Biochemist: A tryptophan on a strand marks this site on the target, a PemK-like, MazF-like toxin of a type II toxin-antitoxin system from Agreia.

The target is: MTRLFSAFGTREPERSDSSRSRTVAPSPGRSGSEATIEVAVGALGRRRLAFEPRVDGKPDPGEVVWTWVPYEENDGRGKDRPVLIVARDSSRSVLALQLTSKPHDRDAQHFVFVGPGPWDSQVRPSWVRLDRVFRVFESGMRREASSVSRTQFAAVSSALKGLRS

The starting nanobody is: QVQLVESGGGMVQPGGSLRLSCAASGFTFSDYDMSWVRRAPGKGPEWVSTIIPGSGETYYADSVKGRFTISRDNAKNTLYLQMNSLKPEDTALYYCARYAEKVLWGTVRVHWGQGTQVTVSS

Predicted structure:
């Protein structure tokens, strides 16, 4: 009986002599003075959120990066998650929203569907969570050349406008 | 033990319709997002549609929006995909899927059925 586990499924070997022989680095942004922190939603202000992908080596709005994201319980736990950069914050930091494959169905207005993308090799549909904003430092992110489309970014940008009213 | 069994595939002419079913067992079906994913010959997997538990909200890939309808019957532990206005590019092996709750970037288990073949040709 042939099942499709190997096409979409779990990567079982954690240690091998293949391209995965190197130890996976700890999640960036977990600790230190440039750790990822949650900031007030008001930190976005009335900024115009514009899709600005550039070939300049810097993290720009529309890029998806990975960083440590604290759980909303604020108990010191968290996990490595993809986040969508929505605005620059300073010369060394950006403002970002988390992506998730598990939206909260009790607060649907706080999630925007964006569909699958290169940030998820399992082809899972994703949502952007709008009610938690993170400051992410360049030193505290892992970048893998992953972006949303202009259409996906516009959906997020439009939904954020709706919440500011 | 989680089991997903797809059925309802077949051969159909362009413009035709098919209804796929996925019988689920081994878990509390009504608690889980359920998805359809397809794999066309020579291509990687393509997400088709998702239905959320509770609210019942539905989501579709742009390529199928307006033509396909996902639904579920929690009393029968069954997921459905109504496919209308079928096109040759819809030819694929269709799977129902339940993703595991494990971390996105670590060990991830995906529960799939065996798939059901849909072939759209004149």
């Amino acid at each position: 009986m042939t099942r499709l586990f190997s096409a979409f499924g779990t990567r079982e070997p954690e240690r091998s002599d293949s391209s995965r022989s190197r130890t996976v680095a700890p999640s960036p942004g977990r600790s230190g003075s440039e750790a990822t922190i949650e900031v007030a939603v008001g930190a976005l202000g009335r900024r115009r959120l514009a899709f600005e992908p550039r070939v300049d080596g810097k993290p720009d709005p529309g890029e998806v990066v990975w960083t440590w994201v604290p759980y909303e319980e604020n108990d010191g736990r968290g996990k490595d998650r993809p986040v969508l950069i929505v605005a620059r914050d300073s010369s060394r930091s950006v403002l970002a929203l988390q992506l998730t494959s598990k939206p909260h169905d009790r607060d649907a207005q706080h999630f925007v569907f964006v569909g699958p993308g290169p940030w998820d090799s399992q082809v899972r549909p994703s949502w952007v969570r709008l009610d938690r904003v993170f400051r992410v430092f360049e030193s505290g992110m892992r970048r893998e050349a992953s972006s949303v489309s202009r259409t996906q970014f516009a959906a997020v940008s439009s939904a954020l406008k709706g919440l500011r009213s | 033990q989680v089991q997903l069994v797809e059925s309802g595939g077949g051969m159909v002419q362009p413009g035709g319709s098919l209804r796929l079913s996925c019988a689920a067992s081994g878990f509390t079906f009504s608690d889980y997002d359920m998805s359809w994913v397809r794999r066309a010959p020579g291509k990687g997997p393509e997400w088709v549609s998702t239905i959320i538990p509770g609210s019942g909200e539905t989501y579709y890939a742009d390529s199928v929006k307006g033509r396909f309808t996902i639904s579920r019957d929690n009393a029968k532990n069954t997921l459905y995909l109504q496919m209308n206005s079928l096109k040759p590019e819809d030819t694929a092996l269709y799977y129902c899927a339940r993703y595991a709750e494990k971390v996105l970037w670590g060990t991830v288990r995906v529960h799939w059925g065996q798939g059901t073949q849909v072939t759209v040709s004149s």

How do they meet?

Structural biologist: Every structure and outcome here is a model's prediction, not a measurement. Numbering runs sequentially along each chain, without an antibody scheme. That tryptophan, Trp127, meets Ile52 and Tyr59 of the binder's CDR2, while CDR3 reaches target Trp66, Arg81 and Arg124.

Biochemist: What does W105K do in CDR3?

Structural biologist: It scores about level with the start, which stays the working design. The tryptophan rests against target Trp66, Arg81 and Pro82, whereas lysine finds no stable partner and the pose shifts. The contacts don't explain the tie.

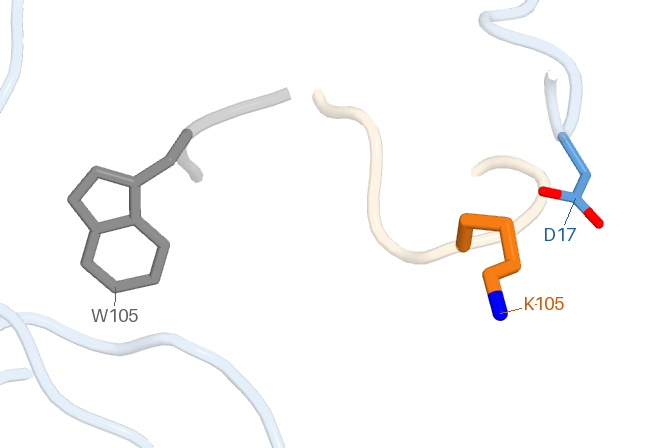
W105K near target Asp17, old binder overlaid on the new pose, with the old side chain gray, the new orange and the target blue. Throughout, dashed lines are the polar contacts of just the one model drawn; the text goes by what most predictions agree on, which may be fewer bonds.

Biochemist: And I52E/V103E, in CDR2 and CDR3?

Structural biologist: The pair is predicted to weaken binding. Ile52 leans on target Trp127 and Val103 grazes target Lys79, but the variant cannot be placed confidently. A charge beside Trp127 may be unwelcome, though either swap could be responsible.

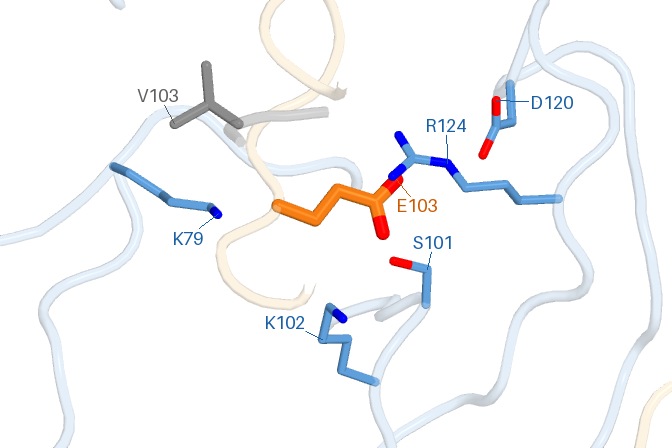
V103E overlaid on the earlier pose, near target Lys79, Lys102 and Arg124.

Biochemist: What about Y99L in CDR3?

Structural biologist: It scores below the start. The tyrosine lies against target Arg124, and leucine yields no reliable pose. Perhaps the arginine needs a flat ring beside it.

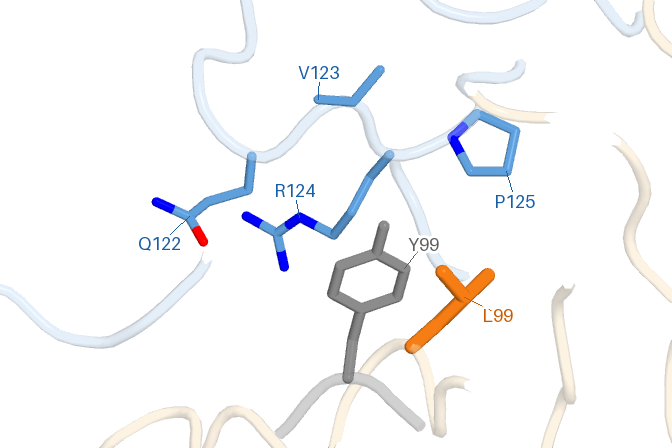
Y99L overlaid on the earlier pose, near target Val123, Arg124 and Pro125.

Biochemist: Y59V/V108R?

Structural biologist: Less likely to bind, by the model, with an uncertain pose. Tyr59 touches target Phe113 and hydrogen-bonds to Trp127, while CDR3's Val108 meets target Gln122 and Arg124. Losing the ring or bringing two arginines together could each hurt.

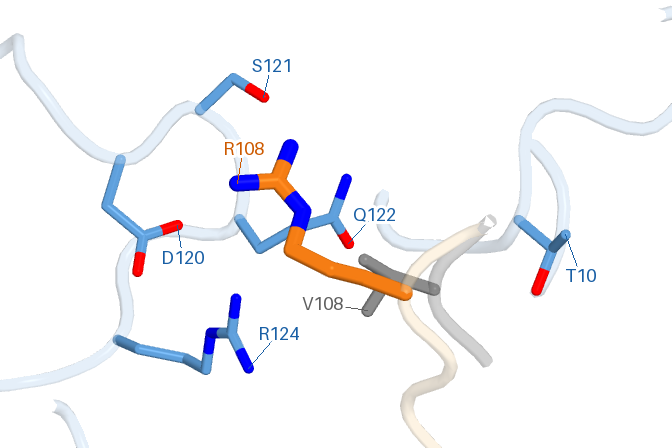
V108R overlaid on the earlier pose, near target Asp120, Gln122 and Arg124.

Biochemist: How does Y99Q fare?

Structural biologist: It also scores below the start, without a trustworthy pose. Neither polar glutamine nor greasy leucine replaces tyrosine, suggesting that its shape matters against target Arg124.

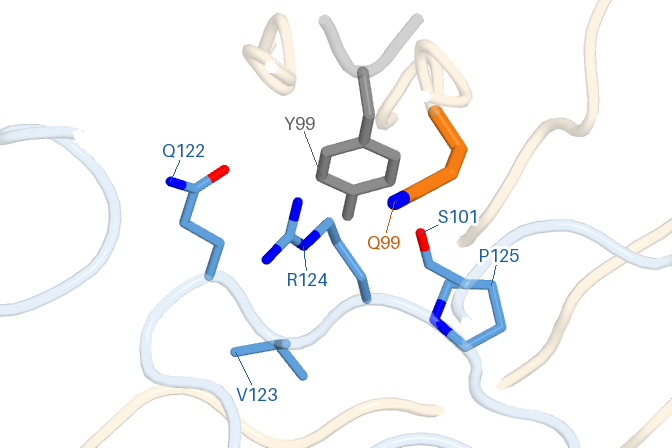
Y99Q near target Ser101, Val123 and Arg124.

Biochemist: And V103D?

Structural biologist: It is predicted to strengthen binding greatly, and becomes the working design. Where valine only brushed target Lys79, aspartate makes a backbone hydrogen bond to it in a shifted pose. It also forms a salt bridge with target Arg81 and hydrogen bonds with Thr100 and Ser101. A short carboxylate seems well matched to this cluster of donors and positive charge. Glutamate came paired with I52E, so its own fit remains unknown.

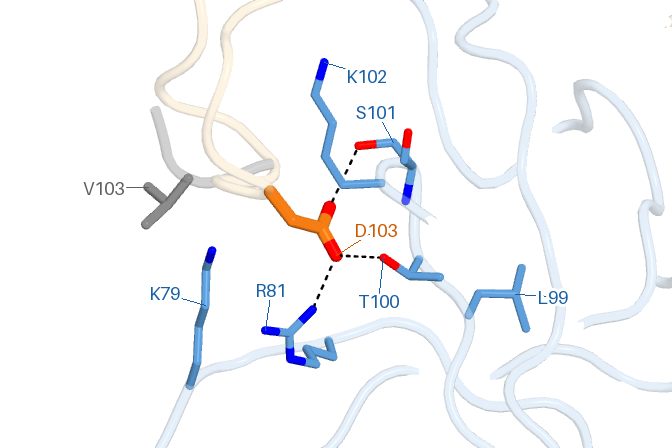
V103D near target Lys79, Arg81, Thr100 and Ser101, old binder overlaid on the new pose.

Biochemist: What of D33L/T107D, in CDR1 and CDR3?

Structural biologist: This step scores above the working design, and both swaps are kept. The pose shifts, and position 33 trades a salt bridge with target Lys102 for nonpolar contact with Pro125 and Trp127. Position 107, previously without a steady partner, forms a salt bridge with target Arg22. Either could supply the gain.

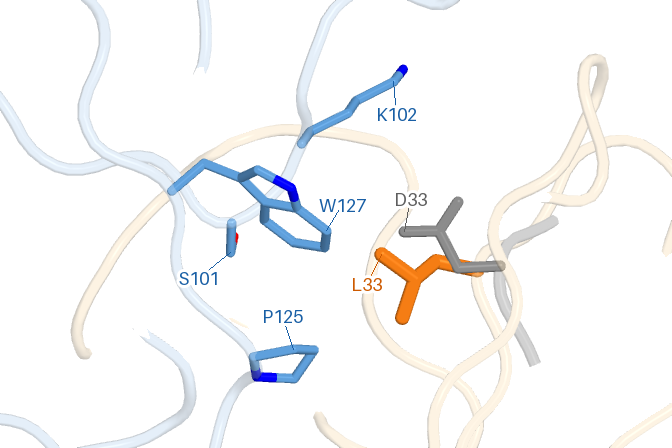
D33L near target Lys102, Pro125 and Trp127.

Biochemist: W105R?

Structural biologist: The model expects weaker binding. By now the binder's Trp105 nestles among target residues including Trp66, Pro82, Leu99 and Trp119. Arginine goes instead to target Tyr71 and Lys79, and the binder's Asp103 loses its salt bridge as the pose moves. The indole probably anchors the loop in this largely hydrophobic pocket.

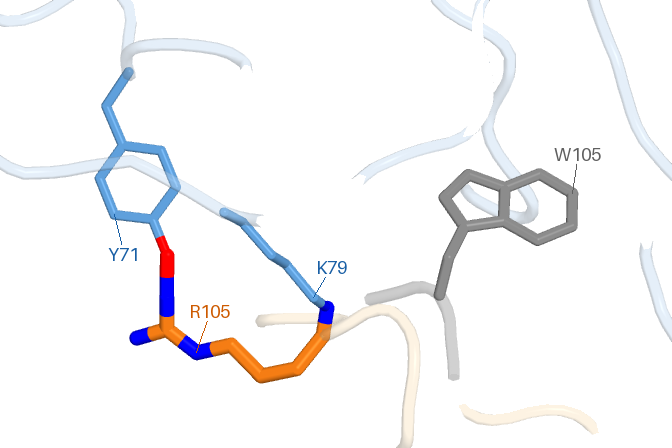
W105R near target Tyr71 and Lys79, old binder overlaid on the new pose.

Biochemist: What happens with T50N/Y59F in CDR2?

Structural biologist: It scores far below the working design. Asparagine keeps threonine's contact with target Pro125 and adds Phe113. Phenylalanine still meets target Phe113 and Trp127 but lacks tyrosine's hydrogen bond to the latter, and the pose shifts. The hydroxyl may matter, though this step doesn't isolate it.

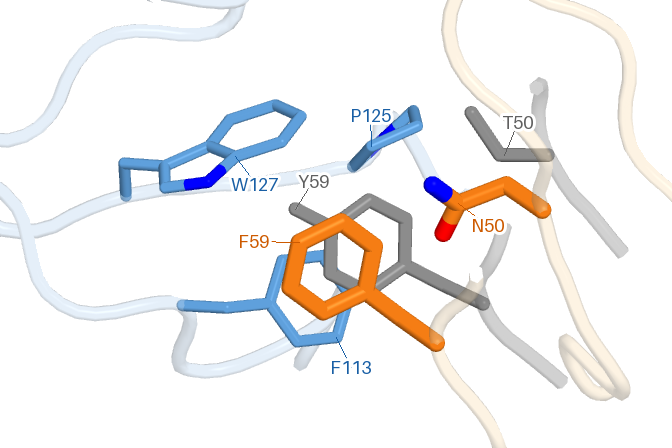
T50N/Y59F near target Phe113, Pro125 and Trp127.

Biochemist: And L104N in CDR3?

Structural biologist: Predicted binding is essentially unchanged, so leucine stays. It only skims target Lys79 and Arg124, while asparagine hydrogen-bonds to Lys79. That bond may merely replace one with water.

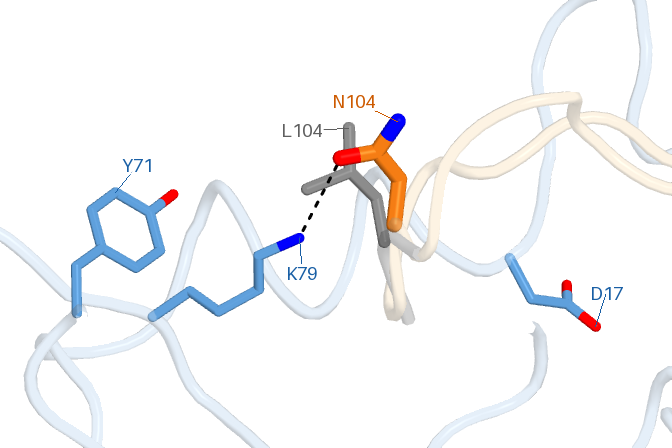
L104N near target Asp17, Tyr71 and Lys79.

Biochemist: Y59I/H111R?

Structural biologist: Far less likely to bind, by the model. Isoleucine touches target Phe113 and Trp127 without the hydrogen bond, the pose moves, and binder Leu33 leaves target Pro125. CDR3 position 111 has no lasting contact before or after, but could act indirectly.

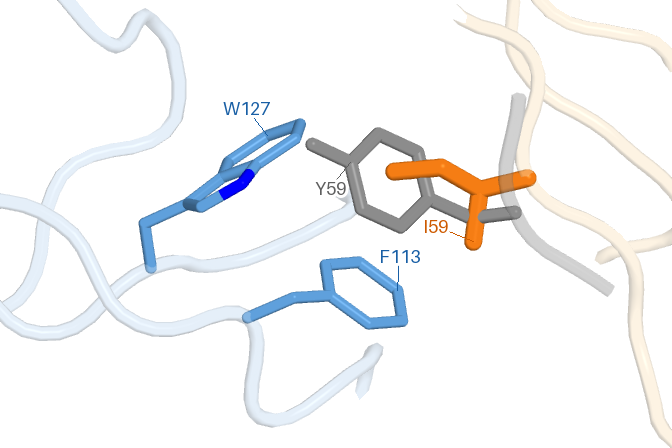
Y59I near target Phe113 and Trp127.

Biochemist: How about L104E?

Structural biologist: It is predicted to strengthen binding and joins the working design. Leucine's glancing contacts give way to backbone hydrogen bonds with target Ser101 and Arg124, and binder Leu33 and Ile52 both reach target Pro103. Since the new bonds use the backbone, glutamate may help by changing how the loop sits.

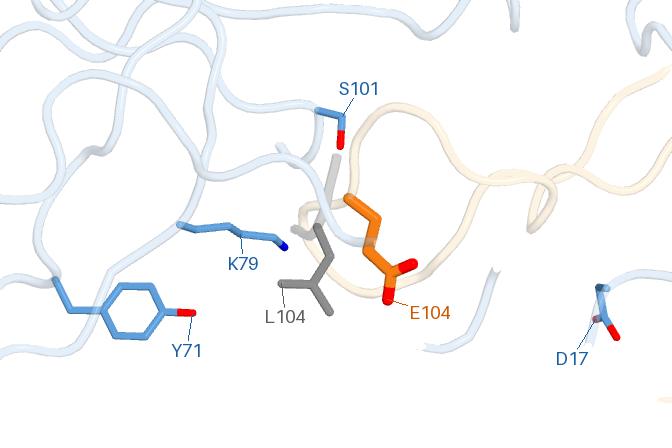
L104E near target Tyr71, Lys79 and Ser101.

Biochemist: S35T/Y99W?

Structural biologist: That scores below the working design. CDR1 position 35 hardly reaches target Pro125 either way. Tryptophan keeps target Arg124 and Pro125 but loses tyrosine's hydrogen bond to the Val123 backbone, and binder Leu33 loses both target prolines. The larger ring may fit poorly, though the swaps aren't separated.

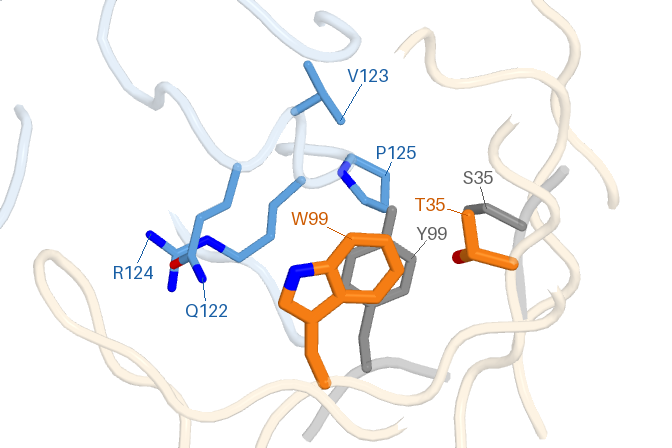
S35T/Y99W near target Val123, Arg124 and Pro125.

Biochemist: What does W105P do?

Structural biologist: It is predicted to weaken binding. Proline gives up the pocket around target Trp66 and Trp119 for a faint touch on Lys79, in a shifted pose. As with arginine, losing the broad indole is the likely cost, and proline may also distort the loop.

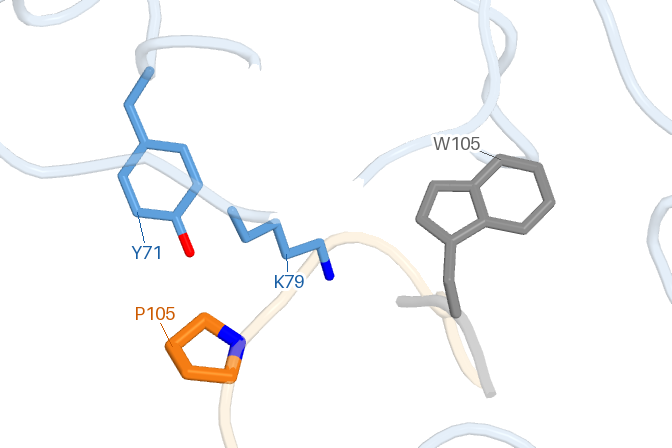
W105P near target Tyr71 and Lys79, old binder overlaid on the new pose.

Biochemist: And Y59I alone?

Structural biologist: It scores below the working design. Contact with target Phe113 and Trp127 survives, but the hydrogen bond goes, and new backbone bonds from CDR3 to target Gln122 don't compensate. This isolates position 59, where hydrophobic contact alone seems insufficient.

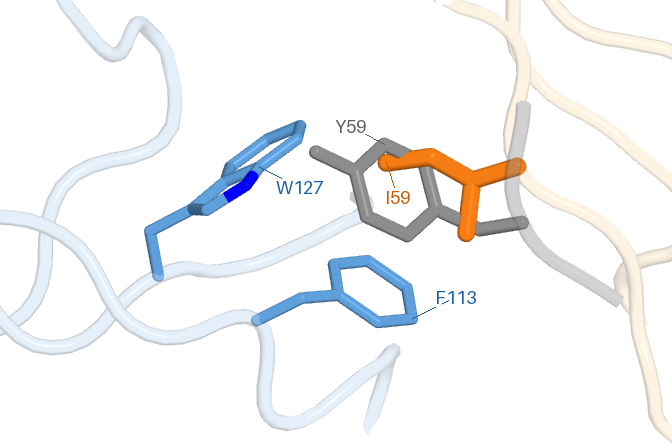
Y59I beside target Phe113 and Trp127.

Biochemist: L33Y/Y99F?

Structural biologist: Predicted binding is much weaker. Tyr33 bonds to the backbone of target Ser101 and keeps Pro103, but gives up Pro125 and Trp127. Phe99 lacks the hydroxyl for target Val123's backbone, and binder Ser55 loses its bonds to target Asp105. Either swap could be to blame.

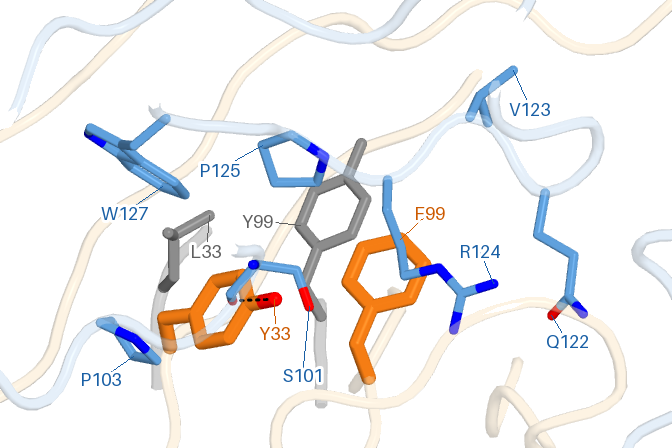
L33Y/Y99F near target Ser101, Pro103, Val123, Pro125 and Trp127.

Biochemist: And D103Y?

Structural biologist: Less likely to bind, by the model. Tyrosine only brushes target Lys79 and Lys102, forfeiting aspartate's network with Arg81, Thr100 and Ser101. Binder Glu101 picks up target Ser101 and Arg124, apparently too little to offset a bulky, neutral replacement.

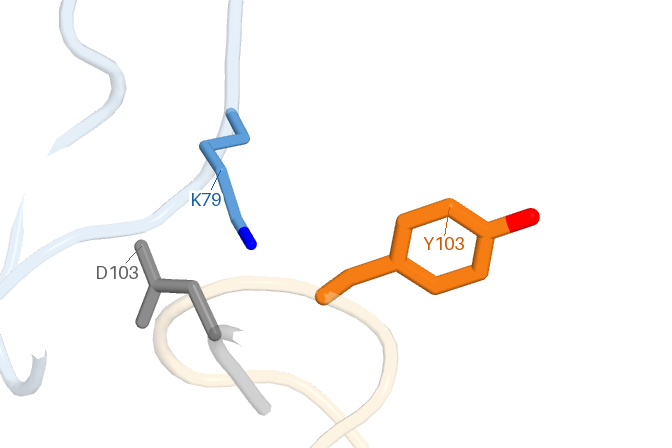
D103Y near target Lys79, old binder overlaid on the new pose.

Biochemist: Which design comes out on top?

Structural biologist: The one carrying D33L/V103D/L104E/T107D. It scores far above the start, with a confidently predicted interface.

Its sequence is: QVQLVESGGGMVQPGGSLRLSCAASGFTFSDYLMSWVRRAPGKGPEWVSTIIPGSGETYYADSVKGRFTISRDNAKNTLYLQMNSLKPEDTALYYCARYAEKDEWGDVRVHWGQGTQVTVSS

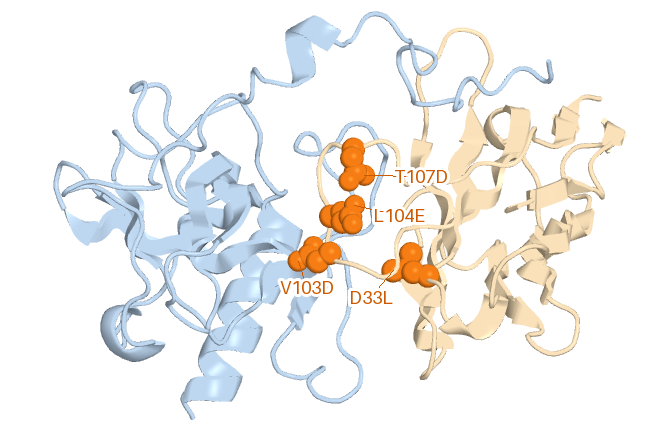
The whole final complex, target pale blue and binder pale orange, with side chains that differ from the start as orange spheres.

Biochemist: So what does this target want from a binder?

Structural biologist: The predictions favor a CDR3 with aspartate at 103 for target Arg81, Thr100 and Ser101, glutamate at 104, and tryptophan at 105 for the pocket around target Trp66 and Trp119. They favor tyrosines at binder positions 59 and 99, each combining ring contact with a hydrogen bond, to target Trp127 and the Val123 backbone respectively.

Leucine at 33 appears to suit target Pro103, Pro125 and Trp127. It shares its credit with binder Asp107, whose salt bridge is not among the final contacts.

The predictions argue against replacing either tyrosine, even with another hydrophobic residue, putting a bulky neutral ring at 103, or trading the seated Trp105 for arginine or proline.